Editing a nanobody against a Thermoplasmata RNA methyltransferase

The target is the putative ribosomal RNA large subunit methyltransferase H from Thermoplasmata.

Target sequence: MKITIISLGKLKENYFKAAQEDYLRRIEKFVNIEIVECERILNLDRFDFVAVLDERGKQMSSLEFAEFIRKLEIEGKKVCFIIGGWSGLEENIRKRADGIISLSKFTFPYQLARMILLEQIYRAFTIIRGIDYHK

Starting nanobody, numbered sequentially rather than by an antibody scheme: QLQLVESGGGLVQPGGSLRLSCAASGFTISSSIMAWVRQPHGKGLEYIATIFPVPSFKYYSDSVKGRFTISRDNAKNTLYLQMNSLKPEDTAMYYCARLAWDDEGLQLYKGQGTQVTVSS

Here is the predicted structure of the unmutated complex.
């Protein structure tokens, strides 16, 4: 399994970048993960499953999200998460997406939303691996 | 019964300091994303500070960065907000909040709040 996060925005501050690296190091103990920052998404052909993060998407509990990740892991999928909102995506990208997932009905600042996604991925793997973190 | 009880608000002069406290019960704050949010009179909620469980990453809004510090005492199950160099614009109801999962996803649960008023 490989997870790629595509963000249509950049982290502007060094402490966000440091926190992102810390989360990536923790998650890398479980799965191959990368973050790609870009202004425009050109090609998603390398991915087996593409999920767009948007408030209008399917909301999941931590256990449901962990089960979603576990199924993709068992299937050996190359997974992409897109941060930047559904309405900001070009038509061909929207047609390519396999699903829309919501982290919350509550709107977060975009840099906070990225950190929340990273924490949720980490939490999902602690659940999958039986590590005492999700309580 | 989950509870968040804020305290430490009050009237303070511009340039002053306050320390807000939030006693949490019914859950362990060290395993949750915890936040301080504020609501100025007649306006919406604003995220001002967030602390993550692992790593203990802290987010601050641009409006409070460098002036406010979020922290927690895991042994006391208590969240804090140290507020320095207070401005009239900081006048708001301040809420302790937990970002927690339910069957509909990640939700924000807040306490009753504590009023902070910055005025000459």

None of these binders has been made or tested, so every structure and binding effect here is a prediction.

The first mutant carries Lys58Asn and Glu104Thr. The binder's Lys58 only grazes target Tyr15, while Glu104, in the CDR3 loop, forms a salt bridge with target Lys105. Compared with the parent, meaning the best design so far, it shows essentially no change in predicted affinity, and neither edit is kept. Asn58 still grazes Tyr15, and Thr104 gives up the salt bridge for faint contact with target Gln59, Met60 and Ser61. That charge pair seems to contribute little, as is common when water competes for both partners.

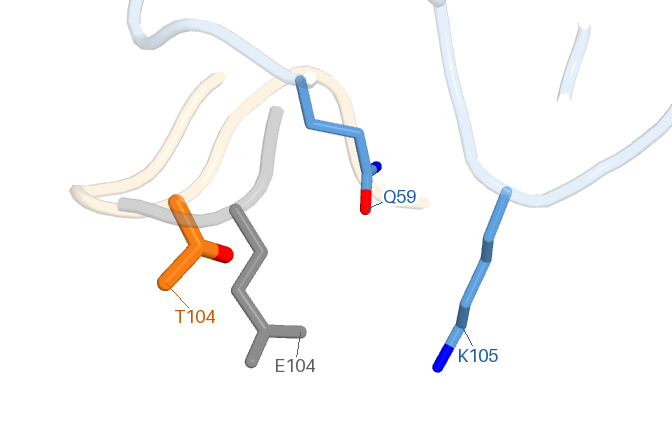
Glu104Thr near target Gln59 and Lys105, with the old side chain in gray, the new one in orange and target residues in blue. Throughout, dashed lines are the polar contacts of just the one model drawn; the text counts only contacts that most of the models share.

Next come Leu99Ile and Asp103Tyr, both in CDR3. Leu99 rests against target Phe108, and Asp103 just reaches target Glu64. When these edits are introduced, the modelled complex is about as tight as before, so the parent stays. Ile99 keeps the Phe108 contact, and Tyr103 only brushes target Ser61 and Glu64. Probably either aliphatic side chain suits that ring, while position 103 is too peripheral to add much.

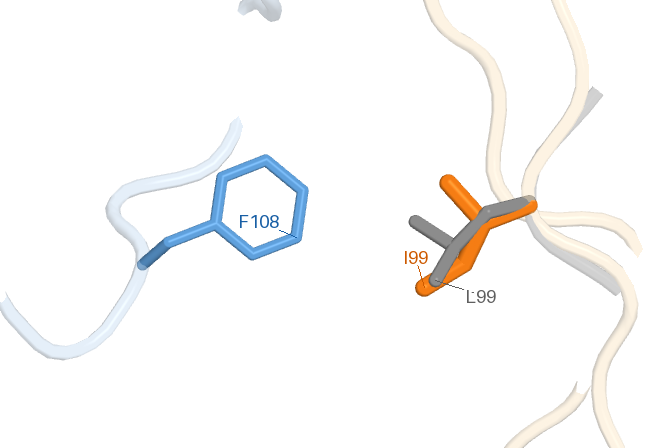
Leu99Ile beside target Phe108.

Another CDR3 mutant combines Trp101Phe and Asp102Gly. Trp101 lies against target Ser61, Ser62 and Gln120 and hydrogen bonds to Gln120, whereas Asp102 skims Ser61. What the pair does, basically, is leave predicted binding as it was, and it is not adopted. Phe101 still meets Ser62 and Gln120, and Gly102 stays near Ser61. The hydrogen bond is gone, which suggests it is dispensable.

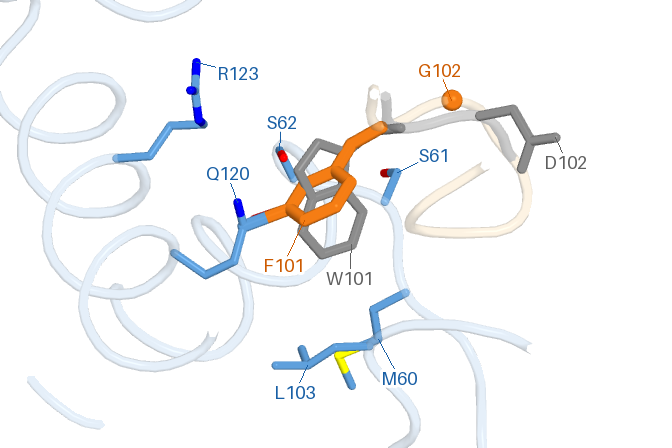
Trp101Phe and Asp102Gly, with target residues including Ser61, Ser62 and Gln120.

Trp101Phe is then tried alone, replacing the same indole beside target Ser61, Ser62 and Gln120. Against the parent, it is predicted to leave the nanobody an equivalent binder, so Trp101 stays. The phenyl ring touches those residues plus target Leu103, without the hydrogen bond, and binder Tyr47 loses target Leu112. The small gains and losses may simply cancel.

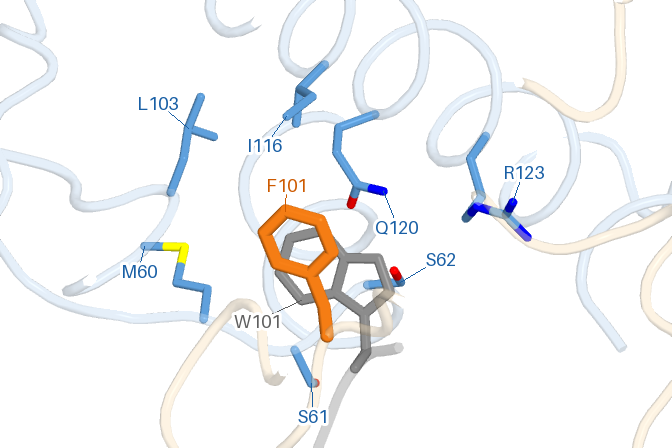
Trp101Phe among target residues including Ser61, Ser62, Leu103 and Gln120.

The next mutant joins Pro55Ile in CDR2 with Ala100Gly and Trp101Phe. Pro55 sits on a target helix at Asp22, Tyr23 and Arg26, Ala100 has no consistent partner, and Trp101 has the contacts just described. The calculations indicate that this combination favors complex formation, and it becomes the parent.

Ile55 extends the helix contact to target Ala19, and Gly100 lightly touches target Leu103 and Gln120. Phe101 now nestles among target Met60, Phe65, Ile101, Leu103 and Gln120, with its backbone hydrogen bonding to Ser62 and Gln120. In CDR1, Thr28 picks up target Lys135 and Ser31 picks up target Tyr133. Since Trp101Phe alone is neutral, a plausible reading is that glycine lets the loop settle and carry the ring into a hydrophobic pocket, although this mutant cannot divide the credit.

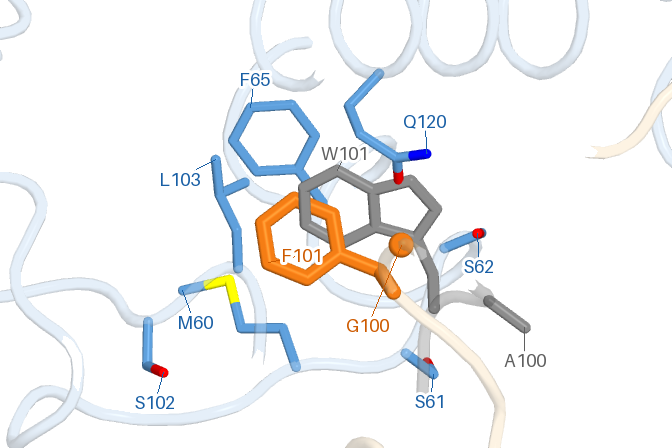
Trp101Phe and Ala100Gly, with the old binder laid onto the new pose, near target Met60, Phe65, Leu103 and Gln120.

Val54Leu changes a CDR2 residue that contacts target Arg26, Tyr122 and Tyr133. With this edit in place, the parent is expected to be outperformed, so Leu54 is carried forward. Leucine keeps those partners, adds target Tyr23 and makes a backbone hydrogen bond to Arg26. Its extra reach probably fills the space among the tyrosines better. Elsewhere, hydrogen bonding to target Ser62 passes from binder Phe101 to Asp102.

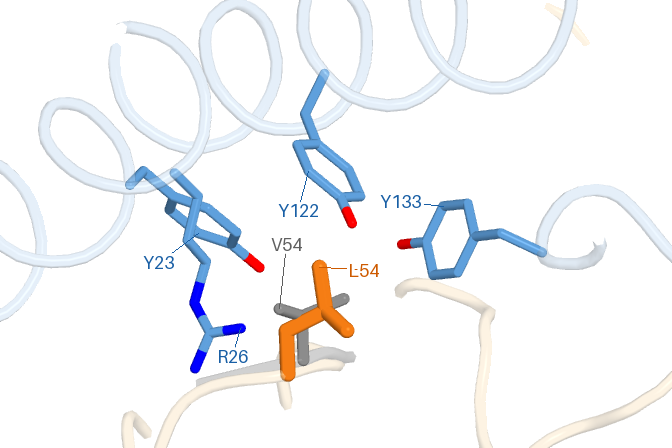
Val54Leu with target Tyr23, Arg26, Tyr122 and Tyr133.

Phe57Tyr adds a hydroxyl to the CDR2 ring that lies on target Tyr15, Phe16, Ala19 and Met115. In comparison to the parent, this binder shows a loss of predicted affinity, and Phe57 stays. Tyrosine has the same neighbors, and binder Tyr47 and Pro53 even gain contacts, so the contacts do not explain the loss. One possibility is the cost of stripping water from a hydroxyl in a largely nonpolar patch.

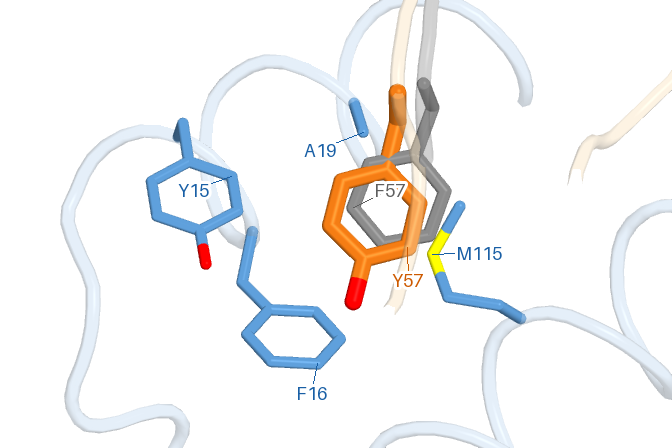
Phe57Tyr with target Tyr15, Phe16, Ala19 and Met115.

Ser31Val and Glu104Phe come together. Ser31 touches target Tyr133 and hydrogen bonds to its backbone, while its own backbone bonds to target Arg123. Glu104 has no lasting contact in this parent. When both edits are introduced, the modelled complex is tighter, and the mutant becomes the parent. Val31 loses the bond to Tyr133 but keeps the one to Arg123, and it leans on both Tyr133 and target Lys135. Phe104 finds no regular partner. Nonpolar contact at position 31 is the more visible explanation, but neither edit is tested alone.

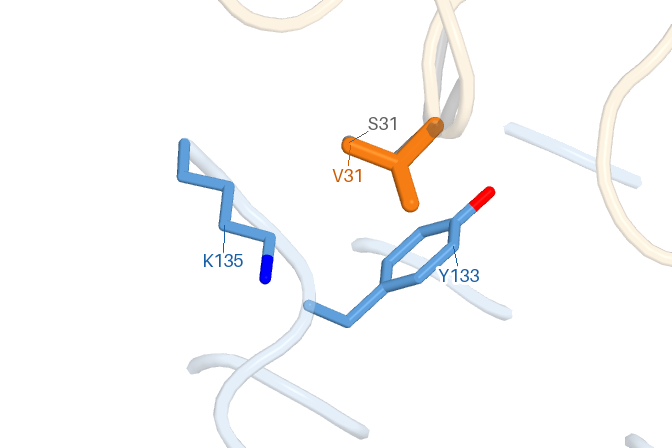
Ser31Val beside target Tyr133 and Lys135.

The following mutant has Val31Ile and Gly100Ser. Val31 engages target Arg123, Tyr133 and Lys135, and Gly100 lies just within reach of target Leu103, Ile116 and Gln120. What these edits do is sharply reduce predicted binding, so both are dropped. Ile31 keeps valine's contacts, but Ser100 no longer meets the target consistently. Despite some gains elsewhere, binder Ile33 and Leu99 lose target Ile116, and Thr28 loses Lys135. A side chain at position 100 may displace CDR3, though isoleucine could share the blame.

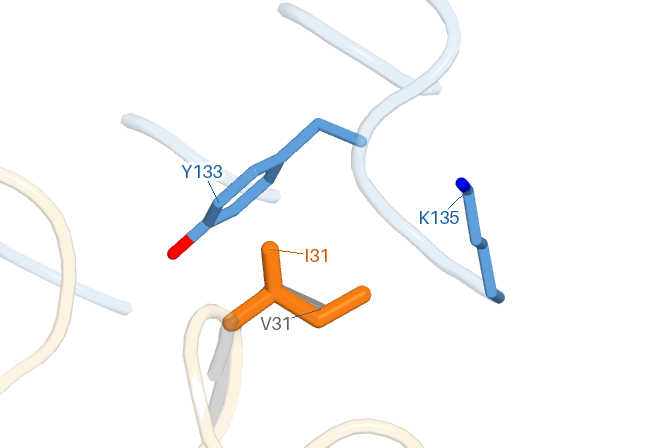
Val31Ile beside target Tyr133 and Lys135.

Leu54Val and Gly100Ala restore two starting residues. Leu54 fits among target Tyr23, Arg26, Tyr122 and Tyr133, while Gly100 has only its glancing contacts. Against the parent, the pair is predicted to make a far poorer binder and is discarded. Val54 no longer reaches Tyr23, and Ala100 has no stable contact. Binder Phe101 loses target Met60 and Phe65, and Leu99 loses target Ile116. Both the CDR2 fit and the seating of CDR3 appear to suffer.

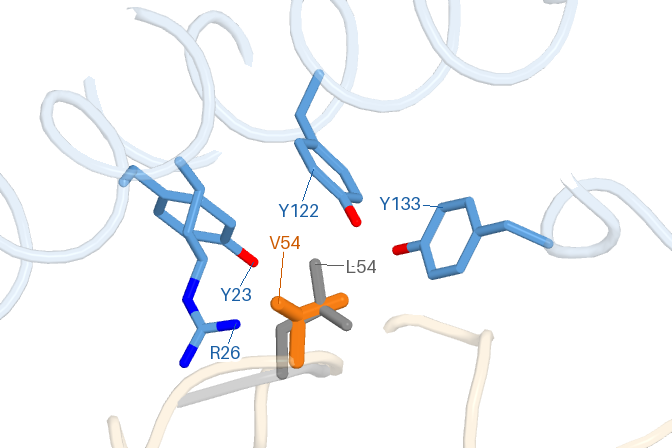
Leu54Val with target Tyr23, Arg26, Tyr122 and Tyr133.

Gly100Ala alone adds one methyl group where glycine skims target Leu103, Ile116 and Gln120. The calculations indicate that it strongly disfavors complex formation, so Gly100 stays. Alanine makes no persistent contact, binder Ile33 and Leu99 lose Ile116, and Phe101 trades target Met60 for Ile116. Binder Asp103 also ends up near the like charge of target Glu64. This isolates glycine as important in this parent, probably because its small size or backbone freedom lets its neighbors fit.

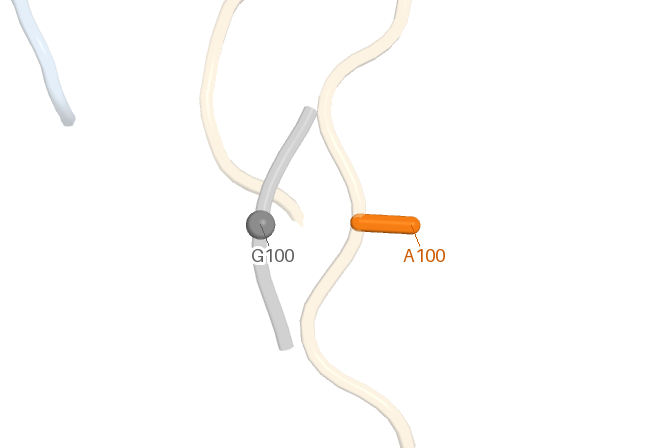
Gly100Ala, with the old binder laid onto the new pose.

Next are Ile55Tyr, Gly100Asn and Tyr109Leu. Ile55 covers target Ala19, Asp22, Tyr23 and Arg26, Gly100 is as before, and Tyr109, at the end of CDR3, touches target Phe106. If these edits go ahead, the parent is expected to be much the better binder, so it is retained. Tyr55 shifts along the helix to target Ala18, Ala19 and Asp22, Asn100 only brushes target Gln120, and Leu109 loses Phe106. Binder Leu54 also loses its hydrogen bond to Arg26. Replacing glycine could be enough to explain the result, so the other edits cannot be judged separately.

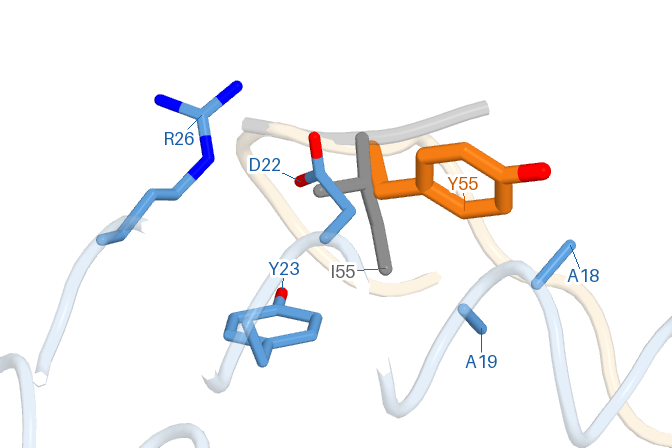
Ile55Tyr along target Ala18, Ala19, Asp22, Tyr23 and Arg26.

Pro53Gln and Leu54Ile alter adjacent CDR2 residues. Pro53 touches target Glu119 and makes a backbone hydrogen bond to target Tyr23, and Leu54 sits between target Arg26 and the nearby tyrosines. Relative to the parent, the mutant shows lower predicted affinity and is not kept. Gln53 exchanges the Tyr23 bond for bonds to target Glu119 and Tyr133, while Ile54 retains leucine's partners. Amid gains elsewhere, binder Thr28 and Tyr109 lose target Lys135 and Phe106, respectively. The contacts give no clear cause, but losing proline's rigidity or moving the branch at position 54 may outweigh the new bonds.

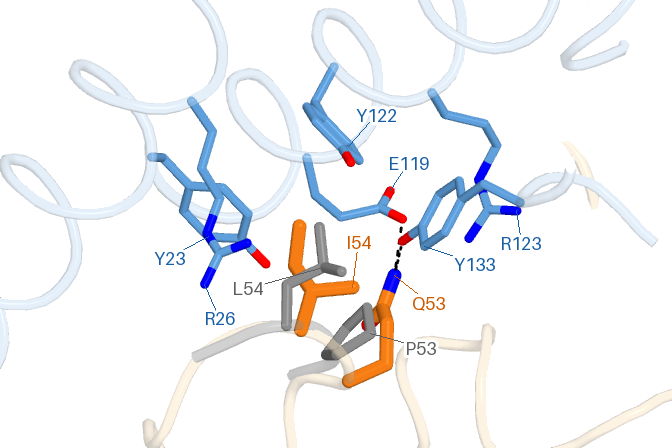
Pro53Gln and Leu54Ile, with target residues including Tyr23, Arg26, Glu119 and Tyr133.

Another mutant combines Val31Ser, Leu54Phe and Phe101Trp. Val31 leans on target Tyr133 and Lys135, Leu54 occupies its tyrosine-lined site, and Phe101 fills the pocket of target Met60, Phe65, Ile101 and Leu103. When all three are introduced, the modelled complex is far weaker, and the parent stands. Ser31 loses Lys135, and the Phe54 side chain rests only on Tyr133. Trp101 sits outside the pocket, by target Ser61, Ser62 and Gln120, and bonds to Ser62 in place of binder Asp102. The larger rings may not fit their sites, though their separate costs are unknown.

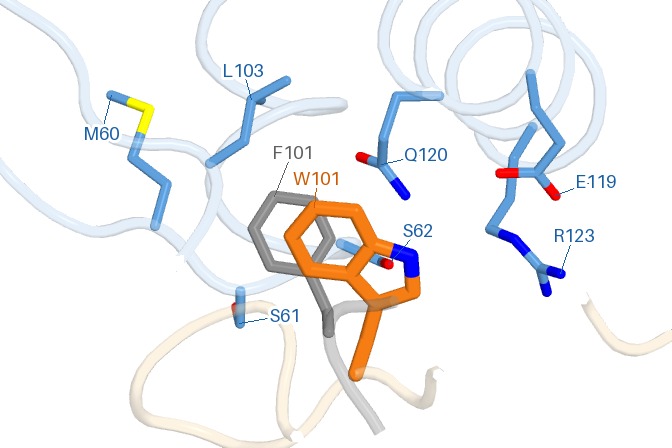
Phe101Trp, with the old binder laid onto the new pose, near target Met60, Ser61, Ser62, Leu103 and Gln120.

Val31Glu is paired with Phe57Val. Val31 contacts target Arg123, Tyr133 and Lys135, and Phe57 spans target Tyr15, Phe16, Ala19 and Met115. What this pair does is greatly reduce predicted binding, so neither edit is kept. Glu31 only grazes Arg123 and Lys135, forming no salt bridge despite their positive charges, and Val57 loses Phe16 and Met115. Lost nonpolar contact at either site, or both, is the likely cause.

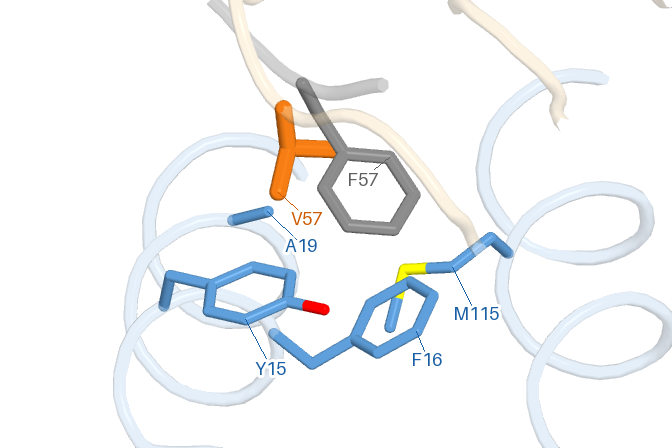
Phe57Val with target Tyr15, Phe16, Ala19 and Met115.

The best design overall is therefore the eighth mutant, which carries Ser31Val, Val54Leu, Pro55Ile, Ala100Gly, Trp101Phe and Glu104Phe. It is predicted to bind far better than the starting nanobody, and its interface is modelled with confidence.

Final sequence: QLQLVESGGGLVQPGGSLRLSCAASGFTISVSIMAWVRQPHGKGLEYIATIFPLISFKYYSDSVKGRFTISRDNAKNTLYLQMNSLKPEDTAMYYCARLGFDDFGLQLYKGQGTQVTVSS

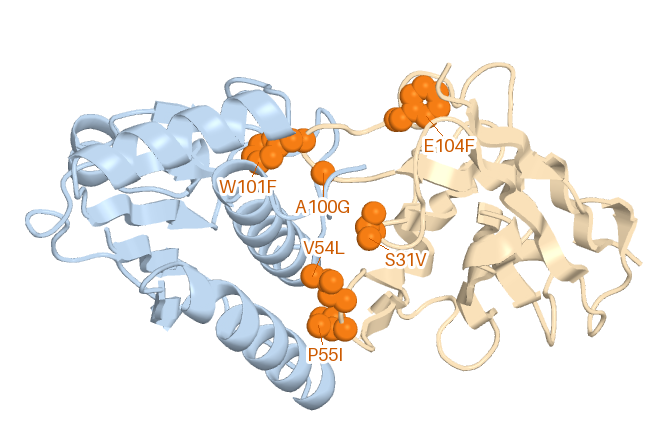
The whole final complex, with the target in pale blue, the binder in pale orange and side chains that differ from the start as orange spheres.

For this target, the predictions favor nonpolar side chains of well-matched size. In CDR3, that means Phe101 in the pocket of target Met60, Phe65, Ile101 and Leu103, with Gly100 apparently letting it get there. In CDR2, they favor leucine over valine at 54 and phenylalanine over tyrosine at 57, alongside Pro53 and Ile55. Val31 against target Tyr133 and Lys135 belongs to the favored set too, although its gain is never separated from that of Phe104. The unedited binder residues Ile33, Tyr47, Phe52 and Tyr59 cover much of the remaining hydrophobic surface, including target Phe106, Phe108, Leu112 and Ile116.

The clearest thing to avoid is a side chain at binder position 100, since every mutant that replaces Gly100 is predicted to bind far worse. Combined edits also argue, less directly, against aromatic rings at 54 and 55, tryptophan at 101 once the pocket is engaged, glutamate at 31 and a small residue at 57. Extra hydrogen bonds and salt bridges are an unreliable guide to predicted binding here, which seems to depend more on how well the loops seat their hydrophobic side chains.